# Designing a minibinder against phosphoglycerate mutase

The target was phosphoglycerate mutase from Rhodospirillales.

Target sequence: MSDAFLFIRHGETDYNRRGVRCGGDIDIPLTAQGAAQAKAAAEQLLADGLRPDAIFVSPLQRTRRTAEILAETLGFTEPLIPHEGLRERRLGDWNGQPIADTQAWFDAKLTPPGGESETAFRTRLERALVDILVRPYRLPLLVGSKGVARIFVELTGGARTAPVGNAEVVRFPRVVLPRLATETYATVGTS

Starting binder sequence: MSPEEIAKLGPEAIARYLRQRYPSWTLKDIFNHLILLSLYFRDDPEKRANAIGAMRIVKEEMAR

Predicted complex (target, then binder):
């Protein structure tokens, strides 16, 4: 079993080009450049000798299309595994607003009206990671969105501060889930 | 074996299965995987108890 899992943020969409917030409650397609980015990412995985044995994908069309392009280019023949828990944070009234105008709200951990709280978003991602990682895949690839990548950096204790770019592949450690482990460690003890 | 099949095994059998199936795993790797298994079955008391029991066995072995 690998000591890591791979994550890729979906390719470019029109909202990304416009510099506006795009939550999991907005279901828009990739741009042509977004599709090209996904293909280039798969080509880089091949060049690096990285061959996923499972692909889990968020239900949004931008993530599904990214995963389809990855699978085709990688020659991956197993079914893509949809996972509702990987969906981007629902952003409600924040959708379509400029990223620059809304960043302070994210920094303050505010809840978008009509969207998901930070706590609800983190909780379902923790459960999604447990569900995926309990299966002994050698190198699973998870296809998701910018907010999902941010939470995974936090959950794995990463020092990364820059946002994950469109179609950027990130390698996460498989077992650095300190917050998830707290209740279980208390049950078994530390000795 | 699926997580469901593994968690039906008794604690000693779970620890033995994981060692045999994944010989490159350290005891720490096995323990961390058992954390995931126990979290996965948080709503299934019997399977969760089996995973926690296996964690105790592995933890004791790590202390030796």
């Amino acid at each position: 079993m690998s000591d890591a899992f791979l994550f890729i943020r979906h390719g470019e969409t029109d909202y990304n080009r416009r510099g506006v917030r795009c939550g999991g409650d907005i279901d828009i397609p990739l741009t042509a450049q977004g599709a090209a980015q996904a293909k280039a990412a798969a080509e880089q995985l091949l060049a690096d000798g990285l061959r996923p044995d499972a692909i889990f994908v968020s239900p949004l069309q931008r993530t599904r299309r990214t995963a389809e392009i990855l699978a085709e280019t990688l020659g991956f023949t197993e079914p893509l595994i949809p996972h509702e828990g990987l969906r981007e944070r629902r952003l409600g009234d924040w959708n379509g607003q400029p990223i620059a105008d809304t960043q302070a709200w994210f920094d303050a951990k505010l809840t978008p009206p009509g969207g998901e709280s930070e706590t609800a978003f983190r909780t379902r991602l923790e459960r999604a990671l447990v569900d995926i990682l309990v299966r002994p895949y050698r190198l699973p690839l998870l296809v998701g969105s910018k907010g999902v990548a941010r939470i995974f950096v936090e959950l794995t204790g990463g020092a990364r501060t820059a946002p994950v770019g469109n179609a950027e592949v990130v390698r996460f450690p498989r077992v650095v889930l300190p917050r998830l482990a707290t209740e279980t460690y208390a049950t078994v003890g530390t000795s | 074996m699926s997580p469901e099949e593994i968690a039906k095994l008794g604690p000693e059998a779970i620890a033995r299965y994981l060692r045999q199936r994944y010989p490159s795993w350290t005891l720490k790797d096995i323990f961390n995987h058992l954390i995931l298994l126990s979290l996965y079955f948080r709503d299934d008391p019997e399977k969760r108890a089996n995973a926690i029991g296996a964690m105790r066995i592995v933890k004791e072995e790590m202390a030796r």

Every structure and binding outcome here was predicted from a model of the interface, not measured.

## Helix 3 and the loop before it

The first candidate, I35R, underperformed the starting design in silico. On binder helix 3, I35 had rested against the target's A181, T184 and Y185; with arginine, the binder could not be placed reliably. A long, charged side chain probably suited this largely nonpolar patch poorly.

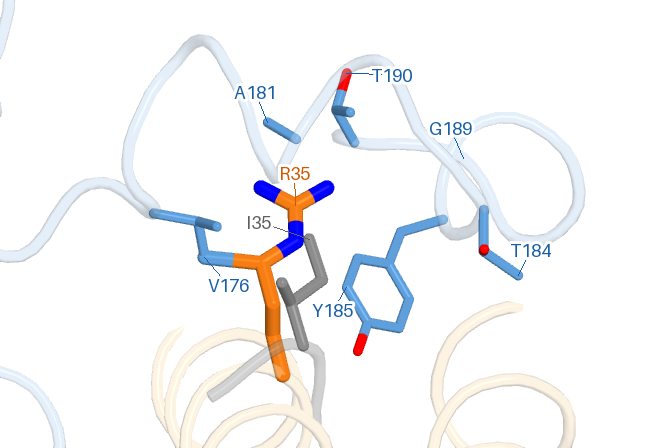
I35R near target A181, T184 and Y185, with the old side chain in gray, the new one in orange and target residues in blue. Dashes in these pictures mark polar contacts in a single prediction; the text counts only contacts that most of the models share.

Y22D left predicted affinity about level and was not kept. This binder loop tyrosine had only grazed target M1 and P136, and aspartate only grazed target R138, so there was apparently little to lose or gain.

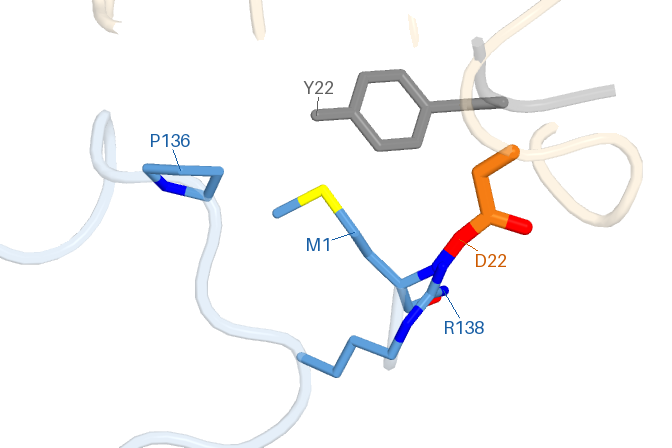
Y22D with target M1, P136 and R138.

With H33Y, predicted affinity rose. The helix 3 histidine had leaned on target V134. Tyrosine kept that contact, reached target M1 and formed a hydrogen bond to the V134 backbone. Its longer, hydroxyl-tipped ring plausibly allowed packing and bonding at once. This became the best design so far.

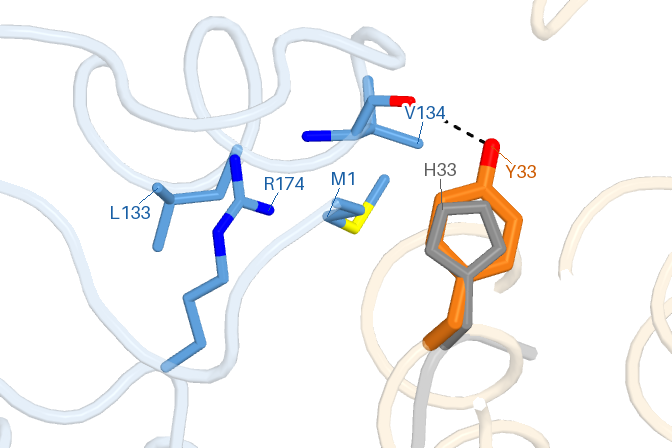
H33Y with target M1, L133, V134 and R174.

The swap Y40A was predicted to be damaging. Further along helix 3, Y40 had covered target V130, D131 and V134 and hydrogen-bonded to target R135. Alanine retained only the V134 contact, its methyl group presumably too small to span that surface.

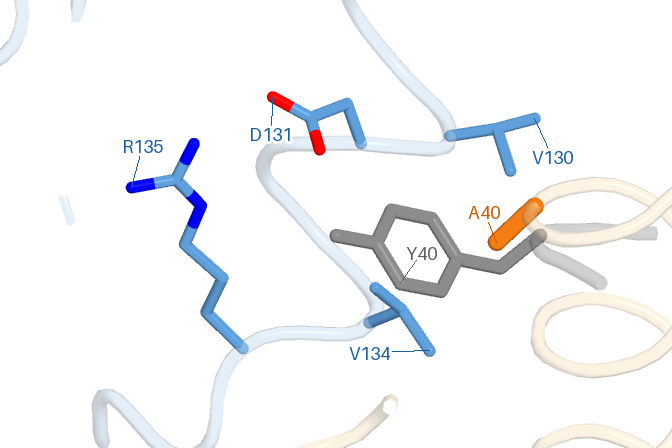
Y40A with target V130, D131, V134 and R135.

Y33Q underperformed the best design so far in silico. Glutamine preserved the hydrogen bond to the target's V134 backbone and added one to target R174, but gave up the packing against target M1 and V134. Binder Y40 also switched its hydrogen bond from target R135 to D131. Polar bonding apparently could not replace the ring's packing, and Y33 stayed.

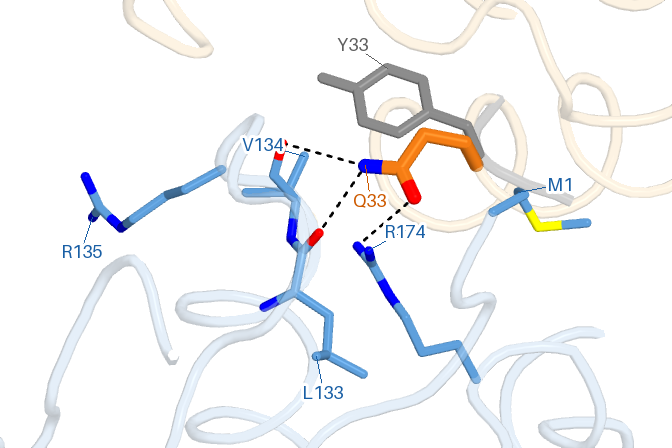
Y33Q with target M1, V134, R135 and R174.

S38Y was predicted to be advantageous and was carried forward alongside H33Y. Local contacts did not explain why: the helix 3 serine had brushed target T184, while tyrosine found no lasting partner on the target. The binder did settle differently, bringing its F31, L36 and R56 against target T184, V176 and G189, respectively. Binder W25 parted from target M1 and binder M55 from target T184, while binder Y40 lost its hydrogen bond to target R135. The benefit may have come from this repositioning.

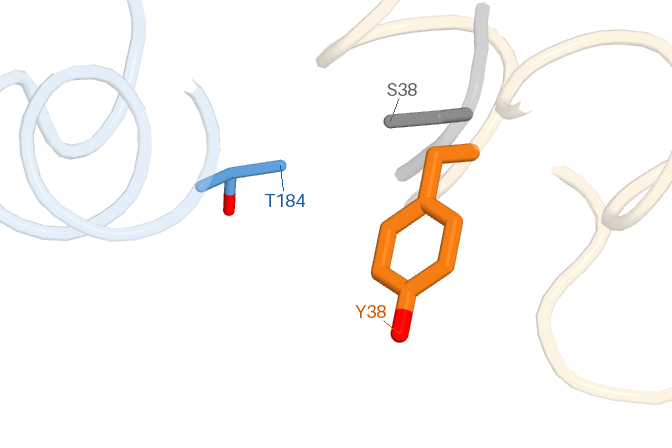
S38Y with target T184.

N32Q was predicted to be tolerated, without a gain, so asparagine remained. Both amides lay against target V175 from helix 3. The extra methylene seemed to matter little, as did a renewed contact between binder W25 and target M1.

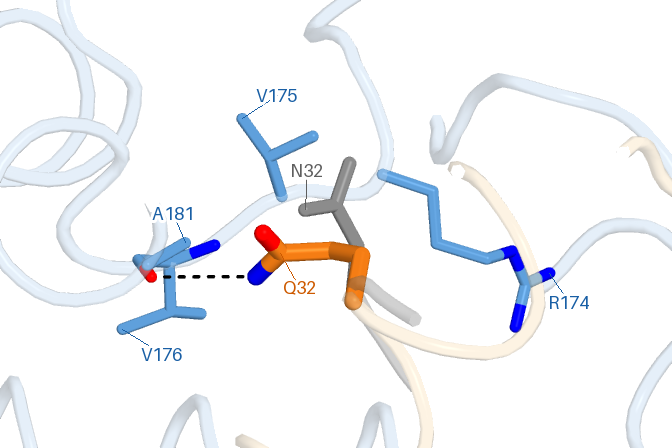
N32Q with target R174, V175, V176 and A181.

## The target surface from V130 to P136

Predicted affinity fell steeply with L36K. In the middle of binder helix 3, leucine had nestled among target V130, L133 and V176, and the lysine candidate had no dependable binding arrangement. Burying a charge among those hydrocarbon side chains was the likely cost.

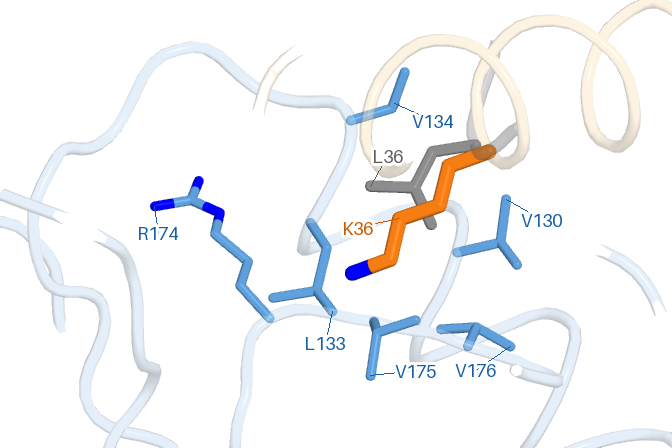
L36K laid onto the earlier design's pose, with target V130, L133, V134 and V176.

L36I outperformed the best design so far in silico and replaced it. Isoleucine held all of leucine's partners and added target V134, while binder Y22 gained a hydrogen bond to the backbone of target P136. Isoleucine is as large as leucine but branches nearer the backbone, which suggested a better match of shape.

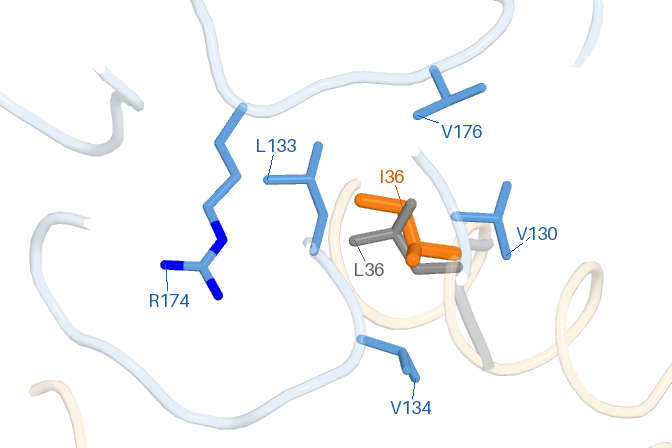
L36I with target V130, L133, V134 and V176.

On binder helix 1, I6R lowered predicted affinity. Isoleucine had made no consistent contact with the target, whereas arginine met target P136, as did binder W25 and Y33. However, binder R21 lost its hydrogen bond to the P136 backbone, and binder L37 came away from target V134. Those losses, or disturbed packing within the binder, may have outweighed the additions.

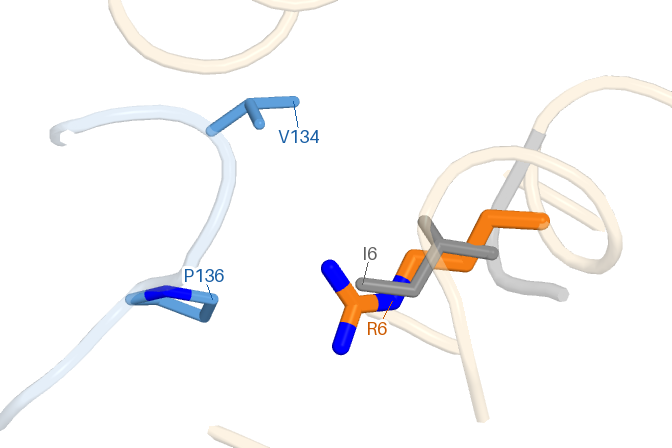
I6R with target V134 and P136.

Y40V was predicted to be severely damaging. Tyrosine had stretched across target V130, D131 and V134, and with valine the binder's placement became uncertain. Together with the alanine result, this suggested a need for the ring's reach. Valine's weak preference for helices may have added to the penalty.

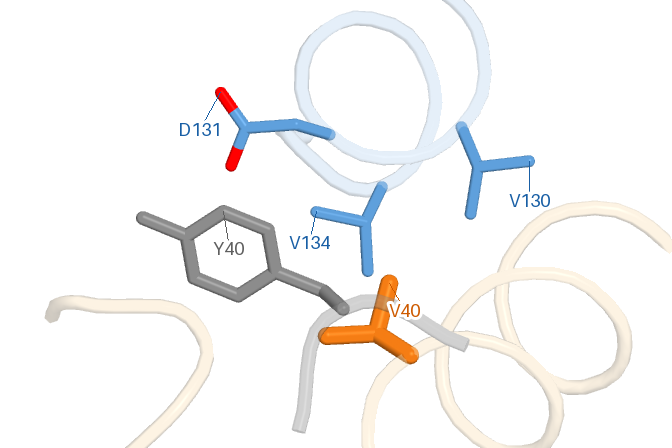
Y40V with target V130, D131 and V134.

## Helices 3 and 4 along the target's C-terminal stretch

Predicted affinity held roughly steady with R56Q, which was not adopted. From binder helix 4, either side chain touched target G189, so the positive charge appeared dispensable. Elsewhere, binder S24 gained a hydrogen bond to target S2, and binder F31 lost contact with target V188.

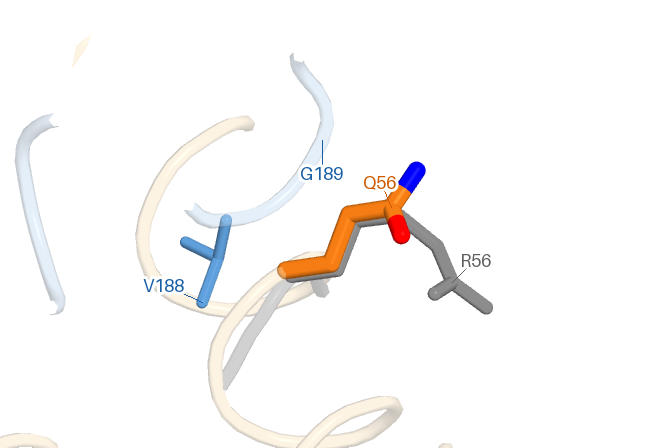
R56Q with target V188 and G189.

The F31Y candidate underperformed by a wide margin in silico. Early in helix 3, phenylalanine had pressed against target Y185 and V188, but tyrosine merely skimmed V188. Binder R21 and Y22 lost their hydrogen bonds to the target's P136 backbone, and binder I35 left target A181, although binder W25 gained contact with P136. The added hydroxyl probably lacked room or a polar partner, unsettling the wider interface.

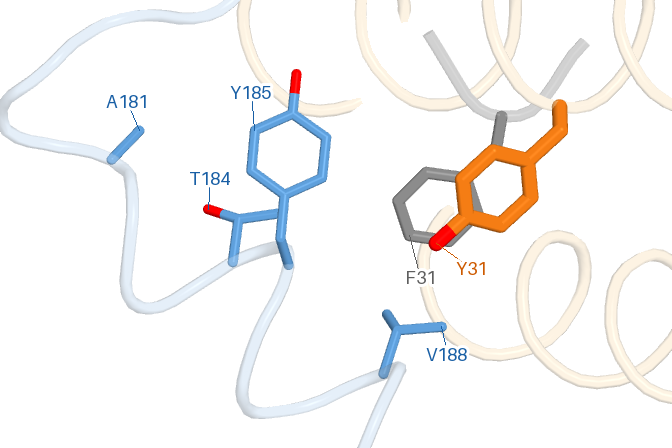
F31Y with target A181, T184, Y185 and V188.

I36M brought a large fall in predicted affinity. Methionine still reached target L133 and V176 but not V130 or V134, and the hydrogen bond from binder Y22 to the target's P136 backbone disappeared. Being nonpolar was apparently not enough: a flexible, unbranched chain seemed to fill this site less well than a branched one.

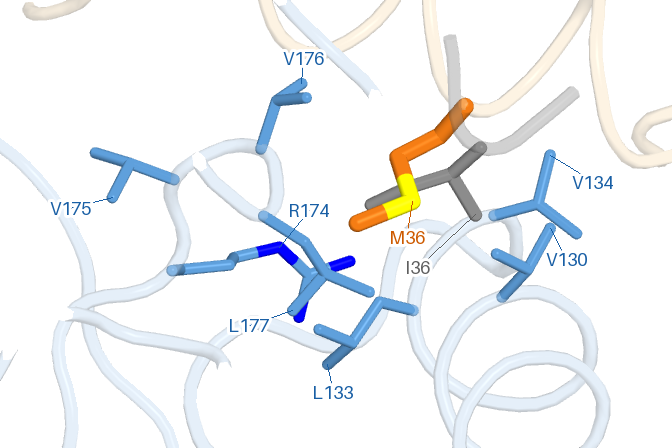
I36M with target V130, L133, V134 and V176.

M55Y was predicted to be strongly damaging. The helix 4 methionine had sat against target V188, whereas tyrosine made only glancing contact with target G189. The binder moved, and its R21 and Y22 lost their hydrogen bonds to the target's P136 backbone. Separating the like charges of binder D29 and target D3 did not compensate. The rigid ring may have been unable to fit where methionine could bend.

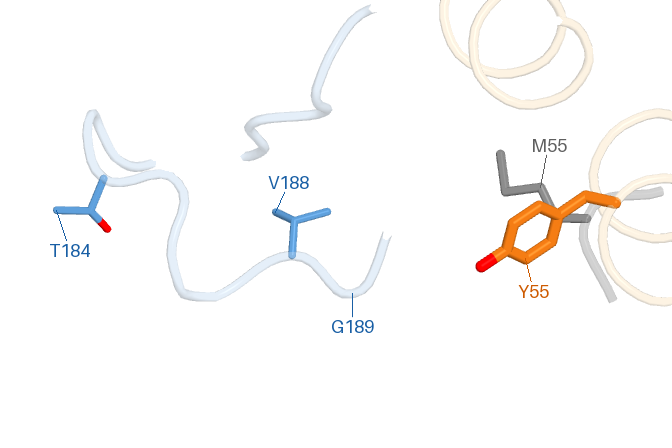
M55Y with target T184, V188 and G189.

## The whole interface

The best design overall carried H33Y+L36I+S38Y. It far outperformed the starting design in silico, and its interface was modeled with confidence.

Final binder sequence: MSPEEIAKLGPEAIARYLRQRYPSWTLKDIFNYLIILYLYFRDDPEKRANAIGAMRIVKEEMAR

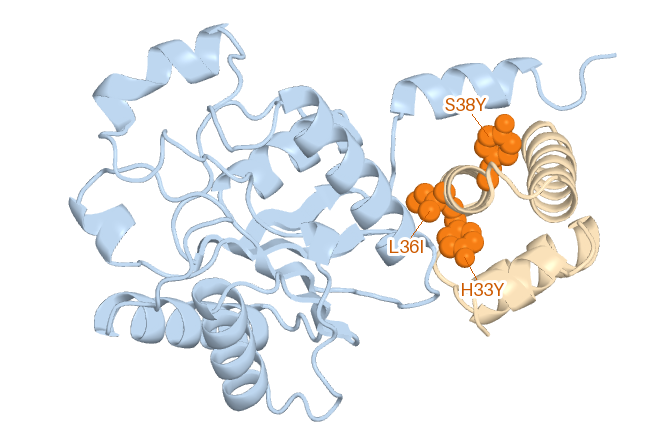
The final complex, with the target in pale blue, the binder in pale orange and the side chains changed by H33Y+L36I+S38Y as orange spheres.

The predictions favored a largely nonpolar face on binder helix 3, laid over target V130, L133, V134 and V176. Binder position 36 did best with a branched hydrophobic residue, isoleucine ahead of leucine. Tyrosine was preferred at binder position 33, where it combined packing with a backbone hydrogen bond, and at 40, where it spanned a broad surface. It was also favored at 38, perhaps indirectly.

A second patch, around target A181, T184, Y185 and V188, favored the binder's nonpolar F31, I35 and M55 over the single alternative tried at each. Hydrogen bonds from binder R21 and Y22 to the target's P136 backbone looked worth preserving, since several weaker candidates lost one or both, although their contribution was never isolated. Binder positions 32 and 56 accepted glutamine.

In the binder, the predictions argued against positive charge at 6, 35 or 36, methionine at 36, glutamine at 33, small side chains at 40, and tyrosine at 31 or 55.